Interviewer: The target is a DinB-like domain-containing protein from a Parcubacteria group bacterium: MFNEFNFIHPKMSEKDMKSFGFWEDKDSAWHIEDVWCMAHIMHLAGVFPSVGIARKNGWNKPISNGFSEFTVGKGKKKVFILNNFA

The starting nanobody, numbered sequentially along its chain, is: QVQLVESGGGLVQAGGSLRLSCAASGSVSRFFSMGWYRQAPGKQREVVATSRITGKTNYADSVKGRFTISRDNDKNTVDLQMNNLKPEDTADYYCRALTLSSDDGYDDYWGQGTQVTVSS

Designer: All structures and binding changes here are computed, and none is confirmed by measurement.

Interviewer: In the nanobody, does mutating phenylalanine 32 to leucine, serine 33 to arginine and tyrosine 106 to tryptophan improve binding?

Designer: No, predicted binding declines, and no reliable pose emerges. Originally, CDR1's Phe32 rests on target Phe67 and Leu82, Ser33 grazes target Phe20, and CDR3's Tyr106 hydrogen-bonds to target Asp16. Any of the replacements could be responsible.

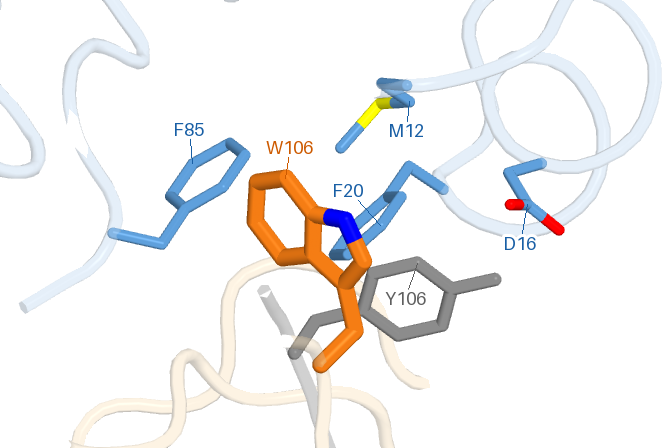
Tyrosine 106 to tryptophan, overlaid on the earlier pose near target Met12, Asp16, Phe20 and Phe85, with the old side chain gray, the new orange and the target blue. Dashes in these pictures mark polar contacts in a single prediction; the description keeps to bonds found in a majority of the models.

Interviewer: Leucine 98 to isoleucine: keep, cut or indifferent?

Designer: Keep; predicted binding improves, making this the baseline. This CDR3 residue still packs against target Phe20 and now reaches Ser19 too. The pose shifts, with the binder's Phe32 meeting target Phe80 and hydrogen bonds forming to target Ser19 and Trp23, though some CDR2 contacts go. Branching nearer the backbone may seat the nanobody better.

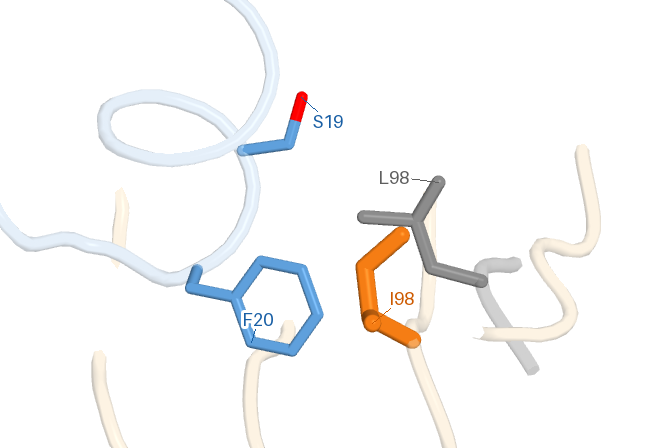
Leucine 98 to isoleucine beside target Ser19 and Phe20.

Interviewer: What do serine 33 to lysine, isoleucine 98 to valine and leucine 100 to threonine do to affinity?

Designer: They reduce predicted affinity sharply, leaving no trustworthy pose. All three original residues touch target Phe20, and Leu100 also covers target Phe67 and Leu82. Shrinking two hydrophobic side chains while adding a long, charged one probably suits that greasy patch poorly.

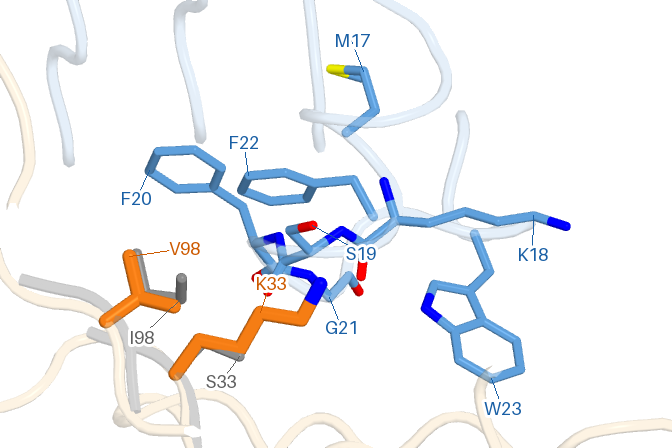
Serine 33 to lysine and isoleucine 98 to valine, overlaid on the earlier pose along target Met17 to Trp23.

Interviewer: Is arginine 30 to tyrosine, with tyrosine 59 to methionine and tyrosine 106 to tryptophan, an improvement?

Designer: No, a predicted step backward. CDR1's Arg30 gives up its salt bridge to target Glu69. Trp106 packs against target His9, Met12, Asp16 and Phe20 but loses tyrosine's hydrogen bond to Asp16. Position 59 stays peripheral, so the lost polar contacts are likelier causes.

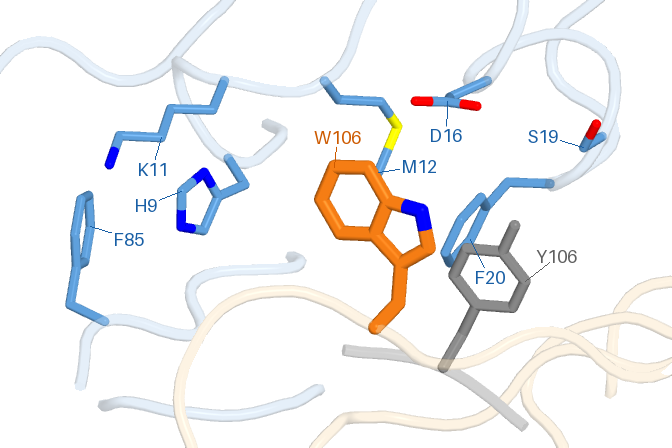
Tyrosine 106 to tryptophan near target His9, Met12, Asp16 and Phe20.

Interviewer: Do leucine 100 to threonine and tyrosine 106 to arginine improve binding?

Designer: No, predicted binding falls steeply, and the pose is unresolved. Leu100 sits against target Phe20, Phe67 and Leu82, and Tyr106 against target Phe20 and Phe85. Both replacements bring polarity to hydrophobic surfaces, which may be the problem.

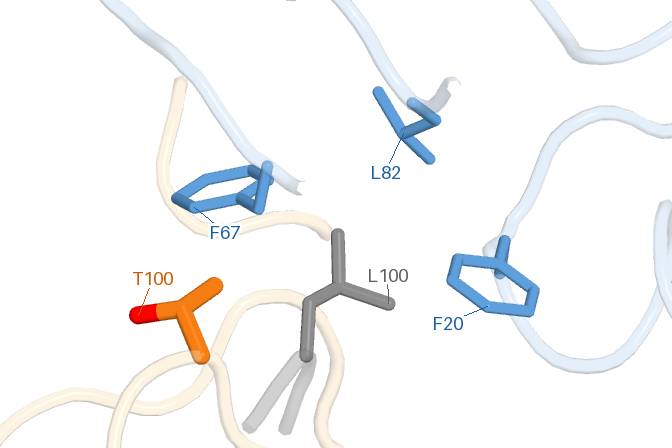
Leucine 100 to threonine, overlaid on the earlier pose by target Phe20, Phe67 and Leu82.

Interviewer: Your call on serine 33 to threonine, arginine 52 to tyrosine and tyrosine 106 to phenylalanine?

Designer: Cut; predicted binding worsens greatly, with no dependable pose. CDR2's Arg52 forms a salt bridge with target Glu4 and hydrogen-bonds to the target's Gly21 backbone. Tyrosine cannot supply that charge, making it my main suspect, though Phe106 also lacks the hydroxyl that bonds to target Asp16.

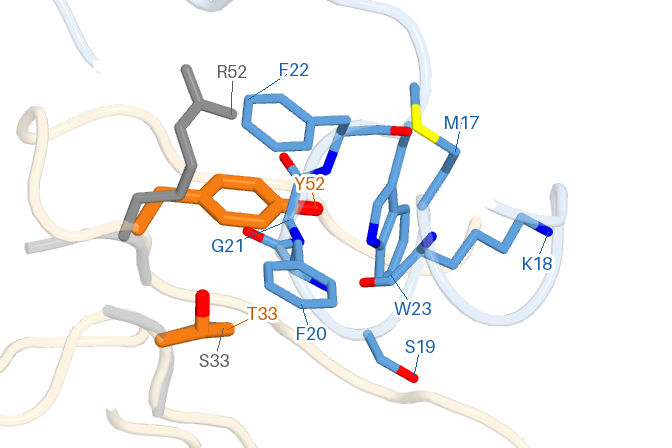
Arginine 52 to tyrosine and serine 33 to threonine, overlaid on the earlier pose along target Met17 to Trp23.

Interviewer: How do serine 33 to valine, threonine 54 to serine and aspartate 107 to tyrosine affect affinity?

Designer: They raise predicted affinity, and all three enter the baseline. Val33 gives up a hydrogen bond to the target's Ser19 backbone but offers a nonpolar surface to Phe20. CDR2's Ser54 keeps the hydrogen bond to target Glu4 while losing Phe80. Position 107 makes no lasting contact either way. The contacts don't clearly explain the gain.

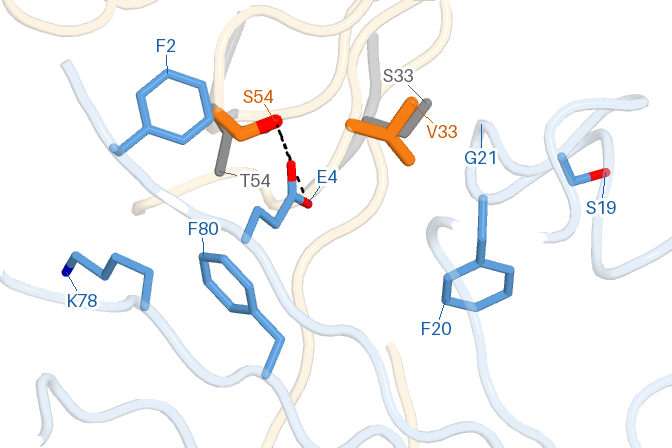
Threonine 54 to serine and serine 33 to valine near target Glu4, Ser19, Phe20 and Phe80.

Interviewer: Are threonine 50 to histidine and serine 54 to arginine an improvement?

Designer: No, they are predicted to be a setback. CDR2's His50 keeps the hydrogen bond to target Trp23 and adds one to the Lys18 backbone, while Arg54 pairs with target Glu69. But position 54 leaves target Glu4, and the binder's Arg96 loses its hydrogen bond to target Ser19. The new contacts apparently don't compensate.

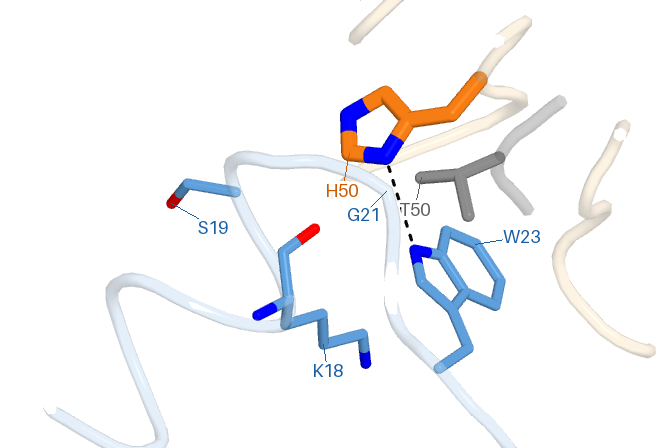
Threonine 50 to histidine among target Lys18, Ser19, Gly21 and Trp23.

Interviewer: Does binding improve with serine 54 to aspartate and arginine 96 to lysine?

Designer: No, modelled binding declines. Asp54 loses the hydrogen bond to target Glu4, plausibly because their negative charges repel. In CDR3, Lys96 only brushes target Ser19, where arginine makes a hydrogen bond. The binder's Arg30 salt bridge disappears too.

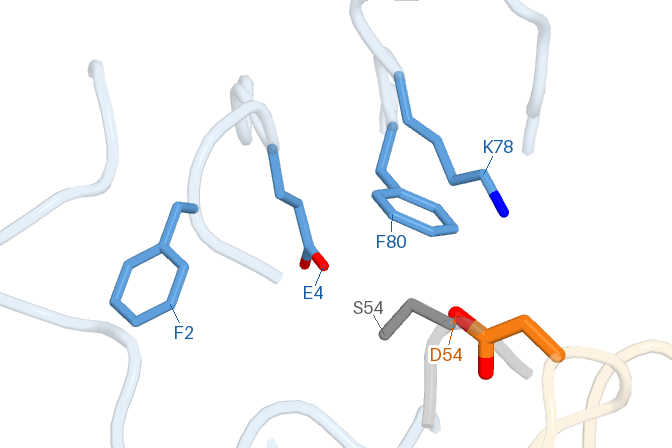
Serine 54 to aspartate near target Phe2, Glu4, Lys78 and Phe80.

Interviewer: Keep or cut arginine 30 to tyrosine, serine 54 to methionine and glycine 105 to leucine?

Designer: Cut; predicted binding is much worse. Tyr30 forfeits the salt bridge to target Glu69, and Met54 the hydrogen bond to target Glu4. CDR3's Leu105 reaches target Lys11, but the pose shifts and the binder's Phe32 leaves target Phe20. Those polar links may help hold the orientation.

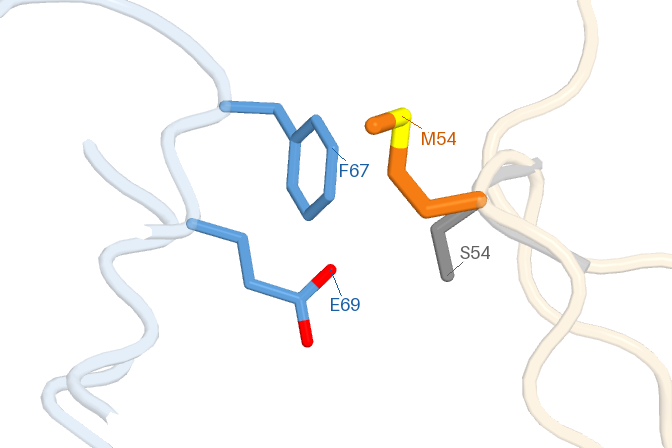
Serine 54 to methionine near target Phe67 and Glu69, with the old binder overlaid on the new pose.

Interviewer: What happens to affinity with valine 28 to isoleucine, serine 102 to glycine and tyrosine 106 to lysine?

Designer: Predicted affinity hardly moves, so the baseline stays. Position 28 is off the interface, and 102 has only glancing contacts to lose. Lys106 lets go of target Phe20, while the binder's Lys56 gains a salt bridge with target Asp27. An aromatic ring at 106 seems dispensable.

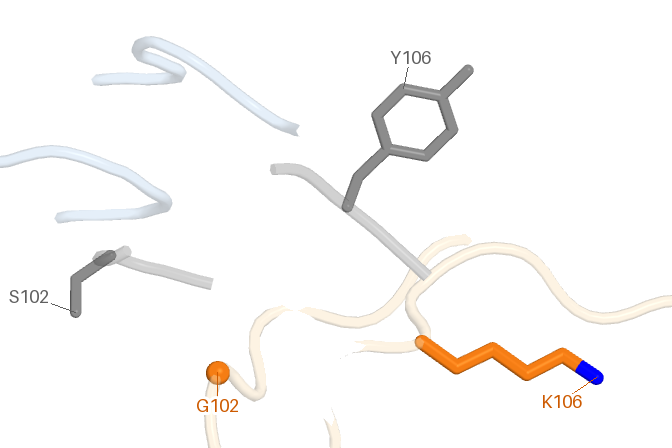
Tyrosine 106 to lysine and serine 102 to glycine, with the old binder overlaid on the new pose and no target residue near enough to draw.

Interviewer: Do serine 29 to glycine and serine 101 to alanine beat the baseline?

Designer: No, they are predicted to be roughly equal to it. Position 29 stays clear of the target, and 101 only skims target Gly66 and Phe67 either way, so neither hydroxyl appears to matter much.

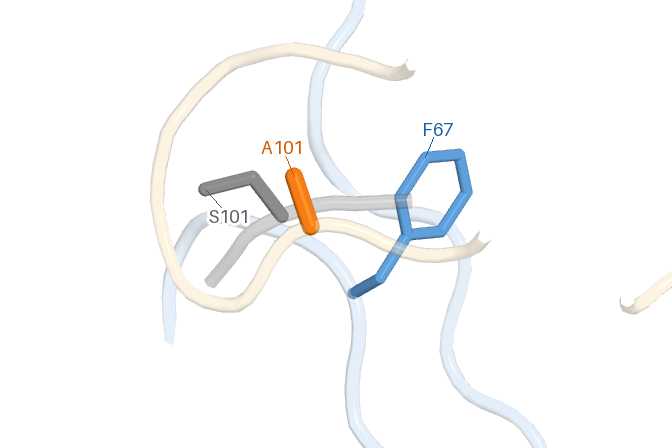
Serine 101 to alanine beside target Phe67.

Interviewer: Is binding better with threonine 50 to valine and serine 101 to asparagine?

Designer: No, predicted binding is on a par. Val50, shaped like threonine, still leans on target Trp23 without the hydrogen bond, and Asn101 stays marginal. The binder's Tyr106 regains its bond to target Asp16, perhaps offsetting the loss.

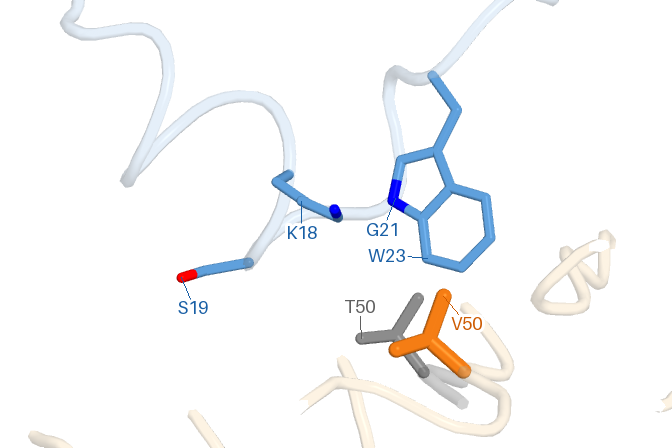
Threonine 50 to valine near target Lys18, Ser19, Gly21 and Trp23.

Interviewer: Your verdict on phenylalanine 32 to methionine and isoleucine 98 to tyrosine?

Designer: Cut; predicted binding drops heavily, and no credible pose remains. Phe32 nestles among target Phe20, Phe22, Phe67, Phe80 and Leu82. Flexible methionine may fill that aromatic cluster poorly, and tyrosine may be too bulky where Ile98 meets target Ser19 and Phe20.

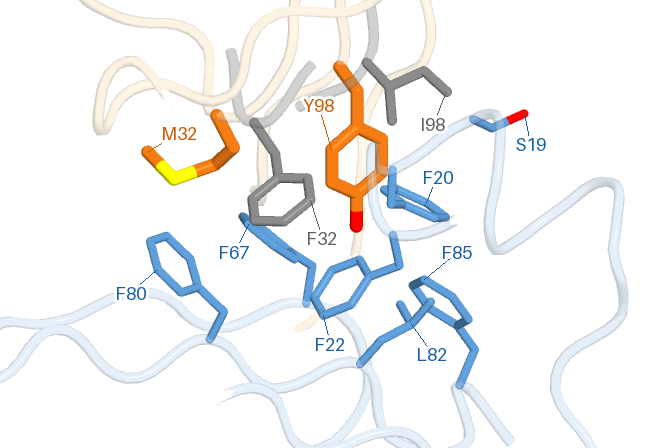
Phenylalanine 32 to methionine and isoleucine 98 to tyrosine near target Ser19, Phe20, Phe22, Phe67, Phe80 and Leu82.

Interviewer: What do valine 33 to threonine and serine 54 to threonine do to affinity?

Designer: They leave predicted affinity about where it is. Thr33 stays against target Phe20 and hydrogen-bonds to its backbone. Thr54 keeps the bond to target Glu4 and touches Phe80 again. Both positions seem to accept small, similar side chains.

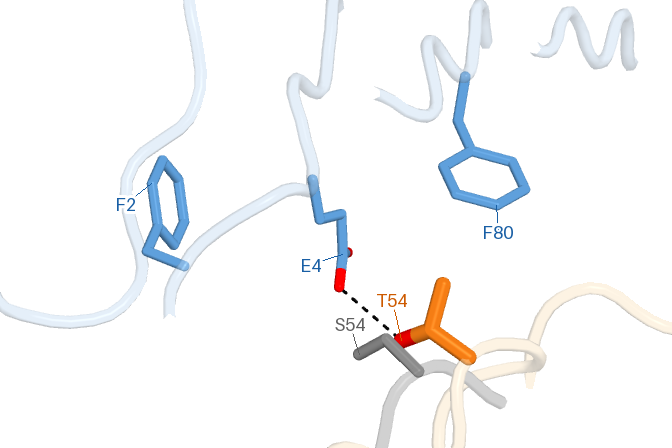
Serine 54 to threonine beside target Phe2, Glu4 and Phe80.

Interviewer: Is arginine 52 to glutamine an improvement?

Designer: No, a large predicted step backward. Glutamine hydrogen-bonds to the target's Phe20 backbone, but arginine's links to target Glu4 and Gly21 vanish. The pose shifts, pulling the binder's Phe32 off target Phe20 and Phe80. As the sole mutation, this is good evidence that Arg52 anchors the modelled interface.

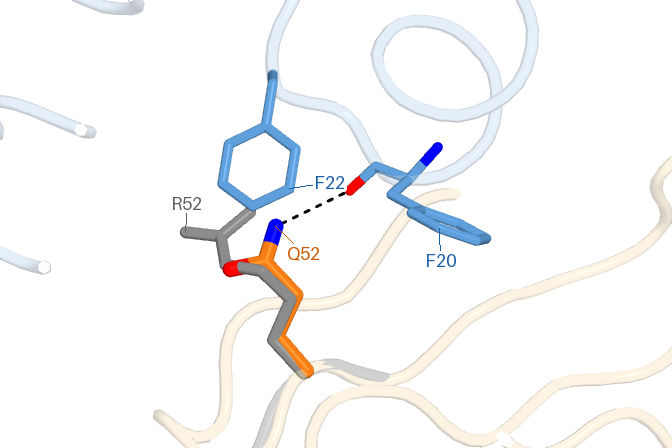
Arginine 52 to glutamine near target Phe20 and Phe22, with the old binder overlaid on the new pose.

Interviewer: Do threonine 50 to isoleucine and leucine 100 to proline improve binding?

Designer: No, predicted binding declines. Ile50 loses the hydrogen bond to target Trp23, and Pro100 trades target Leu82 for Phe85. Since Val50 loses the same bond without evident harm, I suspect proline's short, rigid ring or isoleucine's extra bulk.

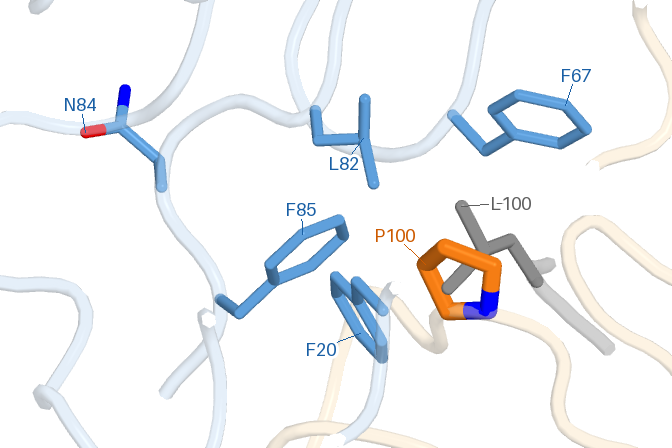
Leucine 100 to proline among target Phe20, Phe67, Leu82, Asn84 and Phe85.

Interviewer: Serine 102 to alanine and tyrosine 106 to methionine: keep, cut or indifferent?

Designer: Keep; predicted binding improves. Ala102 settles against target Asn65, which serine only grazes, and Met106 maintains contact with target Phe20. The binder's Leu100 gains a backbone-to-backbone hydrogen bond with target Phe67, and its Ile53 packs there too. CDR3 may lie closer to that strand, though neither mutation can take sole credit.

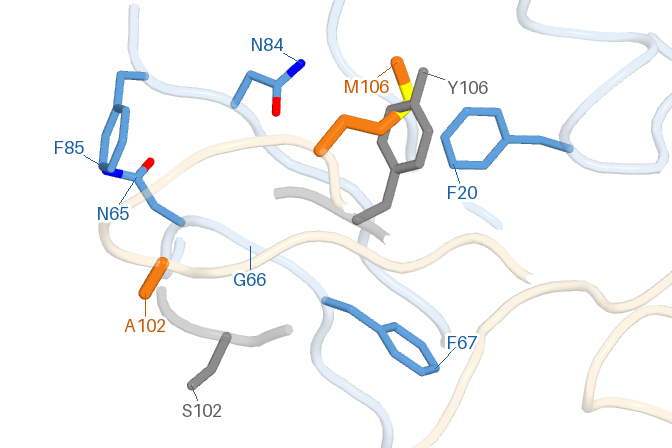
Tyrosine 106 to methionine and serine 102 to alanine near target Phe20, Asn65, Gly66 and Phe67.

Interviewer: Which design comes out best?

Designer: This one, carrying Val33, Ser54, Ile98, Ala102, Met106 and Tyr107. It is predicted to bind far better than the start, with moderate confidence in its interface: QVQLVESGGGLVQAGGSLRLSCAASGSVSRFFVMGWYRQAPGKQREVVATSRISGKTNYADSVKGRFTISRDNDKNTVDLQMNNLKPEDTADYYCRAITLSADDGMYDYWGQGTQVTVSS

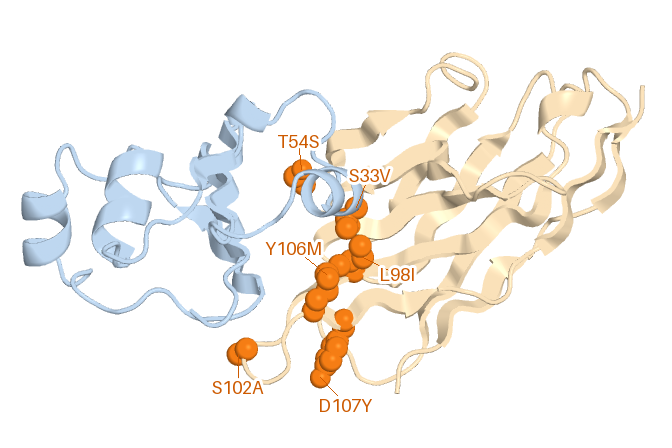
The final complex, with the target pale blue, the binder pale orange and side chains that differ from the start as orange spheres.

Interviewer: What does this target want from a binder?

Designer: The predictions favor snug hydrophobic cover for the target's Phe20, Phe22, Phe67, Phe80 and Leu82, supplied by the binder's aromatic Phe32 and aliphatic Ile53, Ile98 and Leu100. Around that, they favor Arg52 and a small hydroxyl residue at 54 facing target Glu4, Arg30 facing target Glu69, and Arg96 bonding to target Ser19. Binder positions 33 and 50 suit compact residues such as valine or threonine, and Ala102 with Met106 suits CDR3.

They argue most clearly against replacing Arg52. With less certainty, because those mutations come in groups, they disfavor long, charged residues at 33, bulk or charge at 54, a large ring at 98, and giving up Phe32 or Leu100.